# Editing a minibinder against an Anaeromyxobacter STAS domain protein

The target is a STAS domain-containing protein from Anaeromyxobacter.

Target sequence: MQIDAIRDALDVRVGRTFGASDVRRLQETIEALGPFARLSIDFGAVRQCDDAALARFASLLAWVPGALISVRGLTLHQWRLLTYLGVHPGDEDGAASTANASAS

Starting binder sequence: SEEEEEEEEELIKELVKAVKESMDAYDPASKIKDKKILKKAADEAEKNFKKVESKFSPKLKKKLKKQVKYFKETIAEIQKKAEEN

The two are predicted to dock like this:
Amino acid sequence: MQIDAIRDALDVRVGRTFGASDVRRLQETIEALGPFARLSIDFGAVRQCDDAALARFASLLAWVPGALISVRGLTLHQWRLLTYLGVHPGDEDGAASTANASAS
Amino acid sequence: SEEEEEEEEELIKELVKAVKESMDAYDPASKIKDKKILKKAADEAEKNFKKVESKFSPKLKKKLKKQVKYFKETIAEIQKKAEEN
Repeated sequence: MQIDAIRDALDVRVGRTFGASDVRRLQETIEALGPFARLSIDFGAVRQCDDAALARFASLLAWVPGALISVRGLTLHQWRLLTYLGVHPGDEDGAASTANASAS
Repeated sequence: SEEEEEEEEELIKELVKAVKESMDAYDPASKIKDKKILKKAADEAEKNFKKVESKFSPKLKKKLKKQVKYFKETIAEIQKKAEEN
């Protein structure tokens, strides 16, 4: 997992796997360098995603204060899991759950 | 502590299992179209979820408060649809 922090933006590119250690590292980075106005996470390279790590990720996002969150490259299964856990990651991926929010 | 982390991880896995059972039961693309089967699956998911929730420490309850709320609303929605026809 590659993390680039520039000013108030955090750009995260997940590697081939997504596990609990990735969520811990992301949380530590936000605590050390935050708050961030923008958080961008790209799952496009992921081949093995731990569903328990996605649940931890949902909990982490619930604690991110006021950031614009953008998530890319999720599978349909992963989107459904996050939605059931009450998370609507970012507008950039164009997820139906975020598009159904009224335009202003 | 390490003991709390291991217990927390197991409880999160149990939560995910309960959530995935609800996803399978309520999936519009699922082959489950019978209202009786859907109701039974939702009731079983509720039972499993209550067992998992009863094991949460106060600390874990705080961490997962929003996730638990959303999942409870999801179960209730499934049960409501299973009873409407």

All structures and changes in binding described here came from computation, not from experiment.

## K63H

The edit K63H fell in binder helix 3, where lysine made a backbone hydrogen bond to target S59. The variant scored below the starting design and was dropped. Histidine kept that bond, so the contacts did not explain the decline.

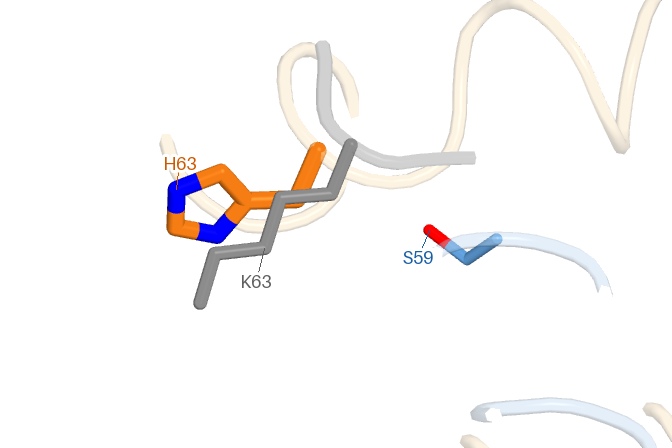
K63H beside target S59, with the old side chain in gray, the new one in orange and the target in blue. Here and below, any dashes link polar atoms that lie close in one sampled model; a bond that most other predictions lack is treated as absent in the text.

## V19R

In binder helix 1, V19 rested against target L81 and Y84. Arginine here was predicted to destabilize the complex severely. No reliable binding arrangement emerged, probably because a long, charged side chain could not fit the nonpolar space that valine had occupied.

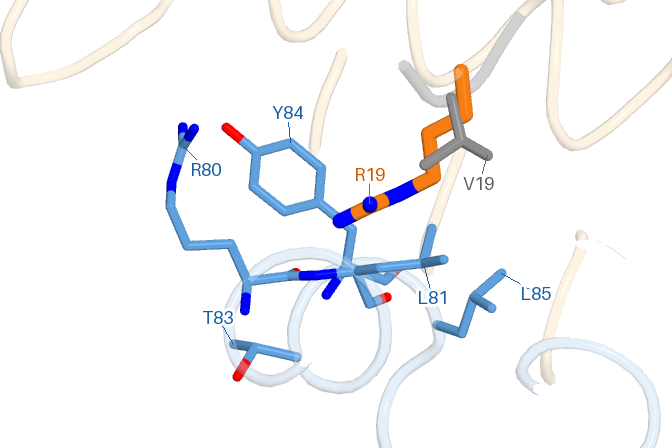
V19R laid onto the earlier design's pose, near target R80, L81, Y84 and L85.

## L64F

L64, in binder helix 3, only grazed target S59. With phenylalanine in its place, the variant scored far above the starting design. The ring lay against target A55, R56 and S59, apparently covering surface that leucine had left unused. Although binder M23 lost a backbone hydrogen bond to target R80, this became the best design so far.

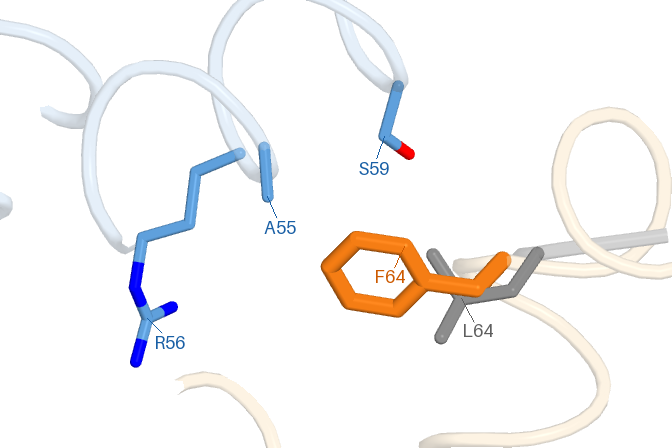
L64F with target A55, R56 and S59.

## V16E

V16E altered a helix 1 valine that touched target D51 and L81. It scored far below the L64F design, and the binder could no longer be placed with confidence. Glutamate likely suited neither neighbor, bringing negative charge close to both an aspartate and a greasy leucine.

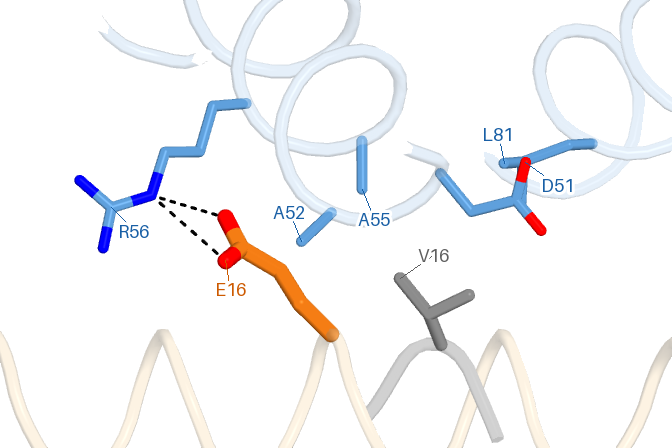
V16E among target D51, A52, A55 and L81.

## Q67I

Q67, in binder helix 3, sat against target A58, S59 and L85. Changing it to isoleucine left the score about level, and the edit was not kept. Isoleucine touched the same residues, while binder V19 gained contact with target L85 and binder F64 lost target R56. The glutamine amide thus seemed dispensable.

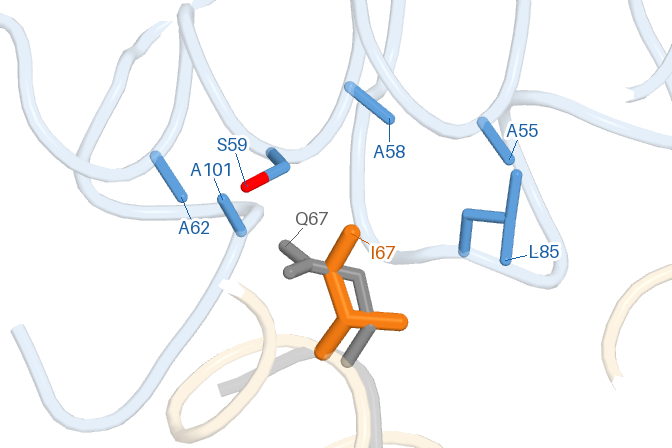
Q67I with target A58, S59 and L85.

## Q67Y

Tyrosine was next substituted for the same glutamine, beside target A58, S59 and L85. The predicted result was a strong destabilization of the complex. No dependable pose was found, suggesting that this site lacked room for a large, rigid ring.

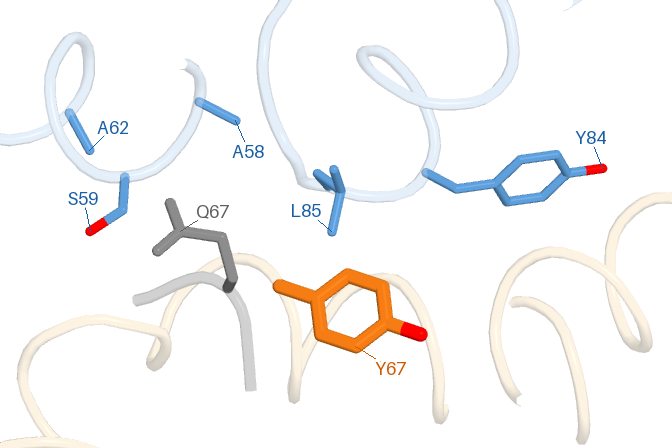
Q67Y near target A58, S59, A62 and L85.

## E8P

In the best design so far, E8 of helix 1 formed a salt bridge with target R56. E8P scored far below that design. Proline made no lasting contact with the target, and because it lacks a backbone NH, it may also have distorted the helix. The two effects could not be separated.

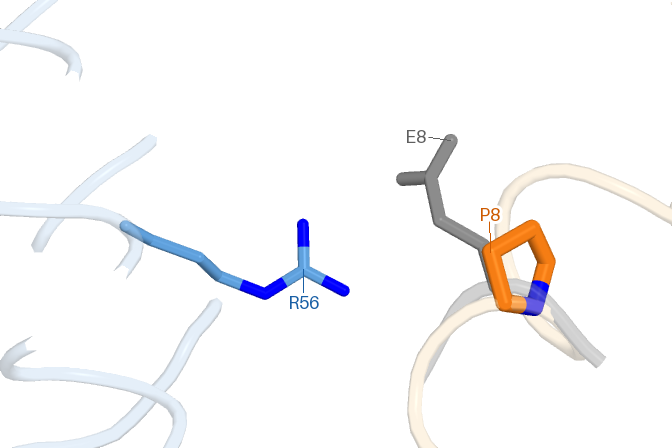
E8P and target R56.

## E9V

The neighboring binder residue, E9, also paired with target R56, although it lay close to the like charge of target D50. Replacing it with valine was predicted to destabilize the complex greatly. Valine scarcely reached R56, and binder F64 lost its contact with that arginine too. The salt bridge was probably worth more than any relief from repulsion, and valine's weak preference for helices may have added to the cost.

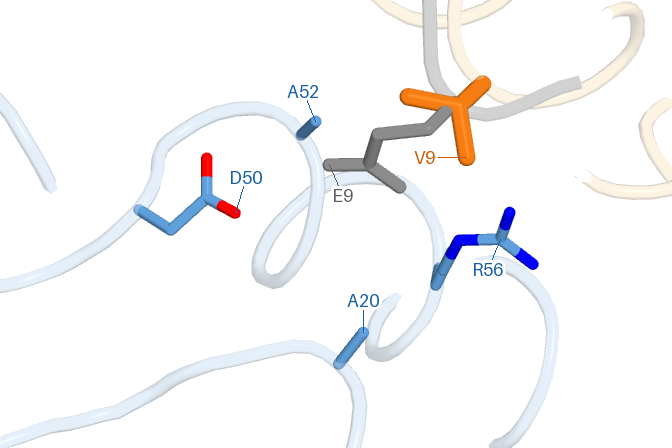
E9V near target D50, A52 and R56.

## M23G

M23G removed a helix 1 side chain that spread across target R80, L81 and Y84. The score hardly moved, and methionine was retained. Glycine merely brushed Y84, which suggested that the methionine contacts, extensive as they looked, contributed little overall.

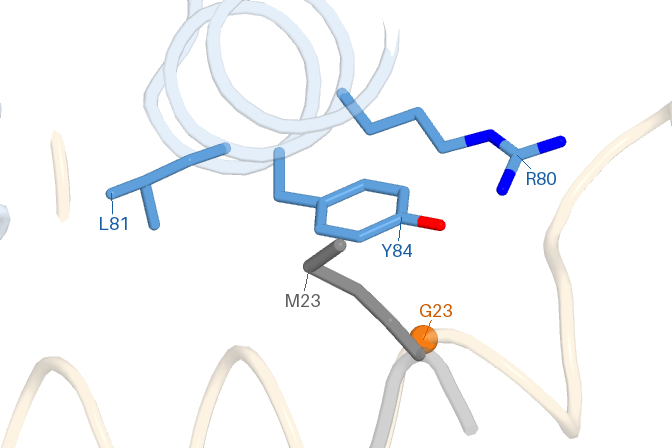
M23G with target R80, L81 and Y84.

## K72D

K72D reversed the charge of a helix 3 residue that had no persistent contact with the target. This variant scored about the same as the best design so far and was set aside. Aspartate also stayed clear of the target, which probably explained the tolerance.

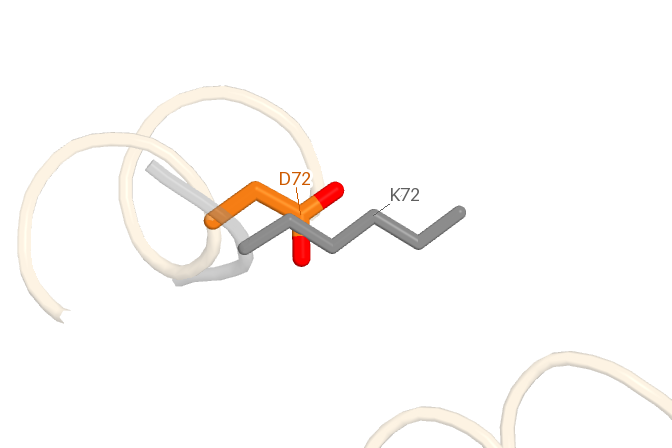
K72D, with no target residue close enough to be drawn.

## F64R

The phenylalanine at binder position 64, lying on target A55, R56 and S59, was changed to arginine. The score fell far below that of the L64F design. The complex had no trustworthy pose, plausibly because the edit both removed a nonpolar ring and set a positive charge beside target R56.

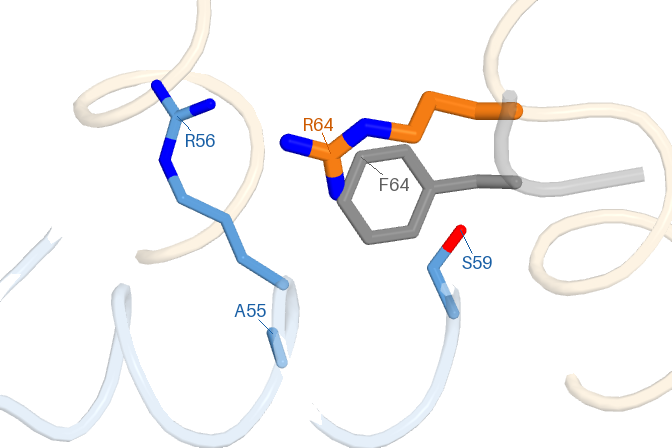
F64R laid onto the earlier design's pose, beside target A55, R56 and S59.

## V19L

V19L added a single carbon to the binder side chain that touched target L81 and Y84. It was predicted to destabilize the complex markedly. Leucine met target L85 instead, and binder Q67 lost contact with target A58. Together with V19R, this implied a tight site where nonpolar character was not enough and valine's compact shape mattered.

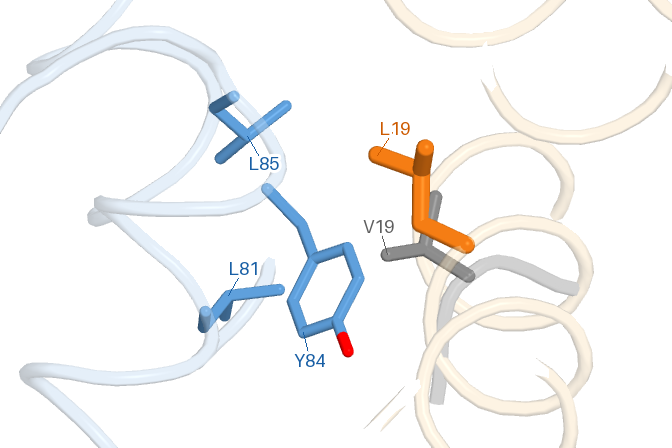
V19L with target L81, Y84 and L85.

## Q67H

Histidine replaced binder Q67 in its place against target A58, S59 and L85. The variant scored far below the best design so far. Histidine touched all three residues and hydrogen-bonded to their backbone, but binder F64 lost target R56 and binder Y70 lost target Y84. As with tyrosine, accommodating a ring may have disturbed the surrounding fit, at a cost the new bonds did not repay.

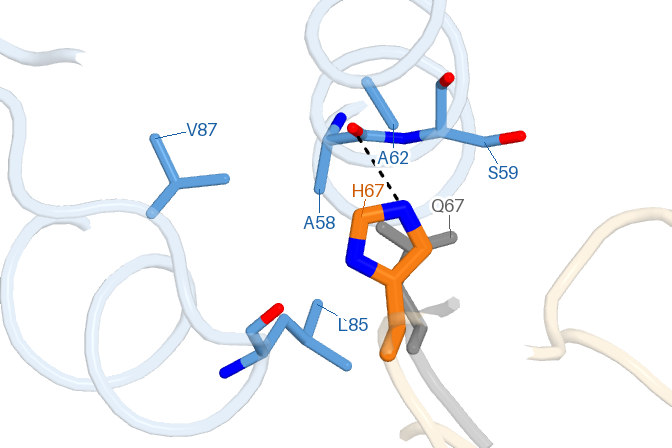
Q67H with target A58, S59 and L85.

## M23R

M23R put a charged residue where binder methionine had covered target R80, L81 and Y84. The predicted stability of the complex was essentially unchanged, and the edit was not adopted. Arginine touched only Y84. Since glycine had also been tolerated, this position appeared to make few demands on its side chain.

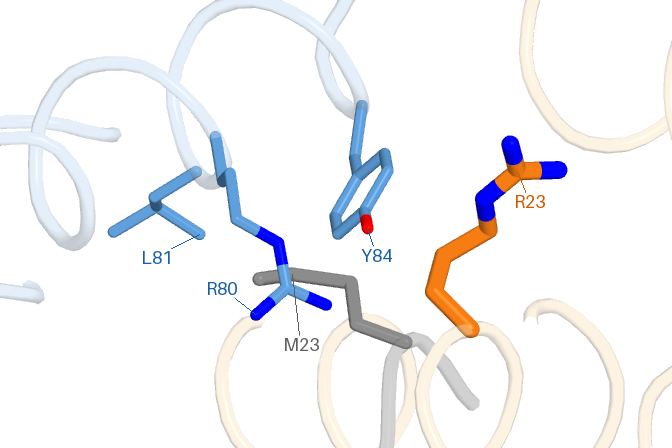
M23R near target R80, L81 and Y84.

## Q67R

Q67R lengthened the binder side chain facing target A58, S59 and L85 and gave it a positive charge. A large destabilization of the complex was predicted. Arginine lay against A58 and L85 and bonded to the backbone of target L85 and G86, but binder K66 lost both its packing and its hydrogen bond with target A62. Extra bulk again seemed to come at a neighbor's expense.

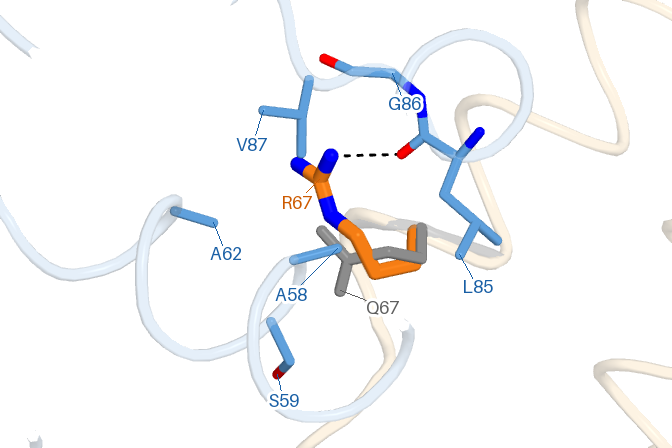
Q67R with target A58, A62, L85 and G86.

## Q67N

Q67N kept the amide that faced target A58, S59 and L85 but shortened its reach by one carbon. The variant scored above the L64F design, making L64F/Q67N the best design so far. Asparagine hydrogen-bonded to the backbone of A58 and L85 while still touching L85. Among other shifts, binder M23 regained its backbone bond to target R80, and binder Y70 reached target H88. The shorter amide probably satisfied the target backbone without the crowding suspected for histidine and arginine.

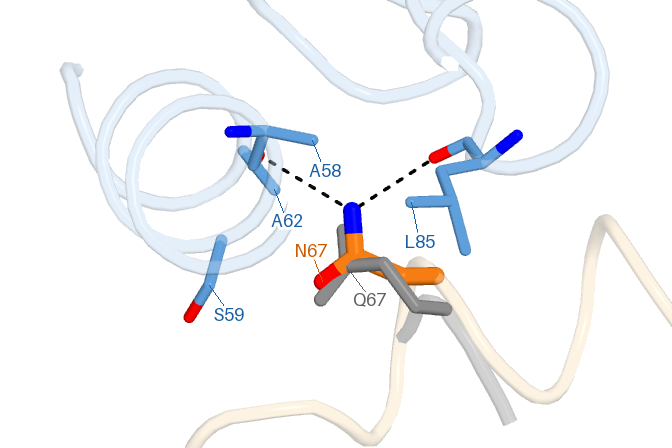
Q67N with target A58, S59 and L85.

## Y70A

Y70, in binder helix 3, now contacted target Y84, G86, H88 and A99. Trimming it to alanine was predicted to stabilize the complex, and the edit was carried forward. Alanine only skimmed target Y84, L85 and G86. However, binder F71 gained a backbone-to-backbone hydrogen bond with Y84, and binder I75 settled against the same residue. Removing the ring may have let helix 3 sit closer to the target.

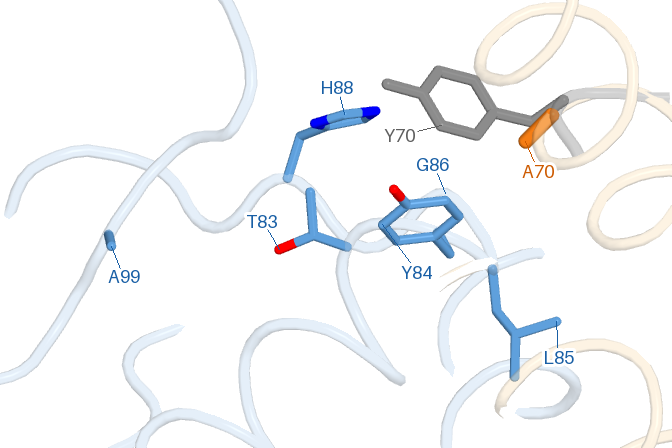
Y70A near target Y84, G86, H88 and A99.

## D27N

D27, in the binder loop after helix 1, formed a salt bridge with target R80. The neutral substitution D27N scored about level with L64F/Q67N/Y70A and was not kept. Asparagine still touched R80, suggesting that the charge pairing itself added little.

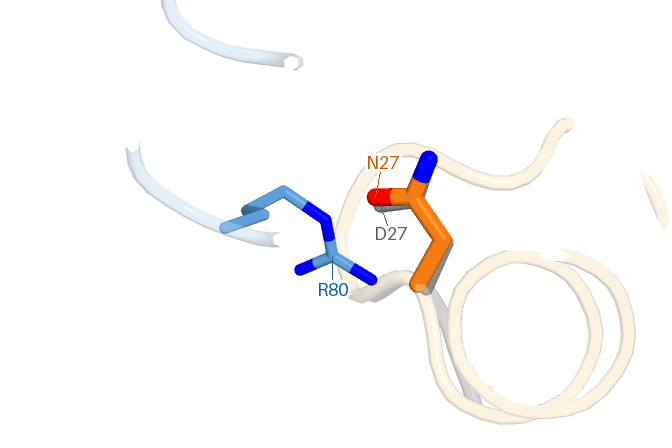
D27N and target R80.

## The final design

The best design overall carried L64F/Q67N/Y70A. It scored far above the starting design, and its interface was predicted with confidence.

Final binder sequence: SEEEEEEEEELIKELVKAVKESMDAYDPASKIKDKKILKKAADEAEKNFKKVESKFSPKLKKKFKKNVKAFKETIAEIQKKAEEN

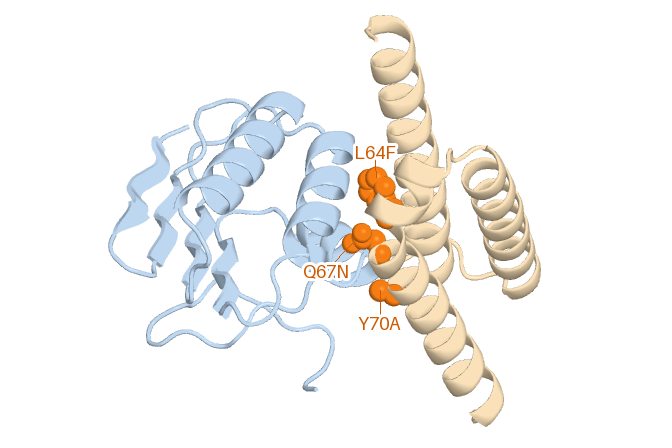
The final complex, with the target in pale blue, the binder in pale orange and the L64F/Q67N/Y70A side chains as orange spheres.

## What this target wants from a binder

The predictions favored two binder helices fitted closely against a largely helical target surface. In helix 1, they favored valines at positions 16 and 19, facing target D51 and L81. Charge was costly at both, and even leucine was poorly tolerated at 19. They also favored keeping E8 and E9 near target R56, although only E9 showed that salt bridge in the final model. Binder I12 and K20 contacted target A52 and D51, respectively, but were never tested.

In helix 3, the predictions favored phenylalanine at 64, over target A55 and S59, and lysine rather than histidine at 63. Position 67 did best with a short amide bonded to the backbone of target A58 and L85. Alanine was preferred to tyrosine at 70, leaving binder F71, T74, I75 and I78 gathered around target Y84. Binder positions 23, 27 and 72 were indifferent to the edits tried.

The modelled results argued against proline at binder position 8, arginine at 64, and rings or arginine at 67. More contacts did not reliably raise predicted stability: added bulk helped where there appeared to be room, while smaller side chains did better where the fit seemed tight.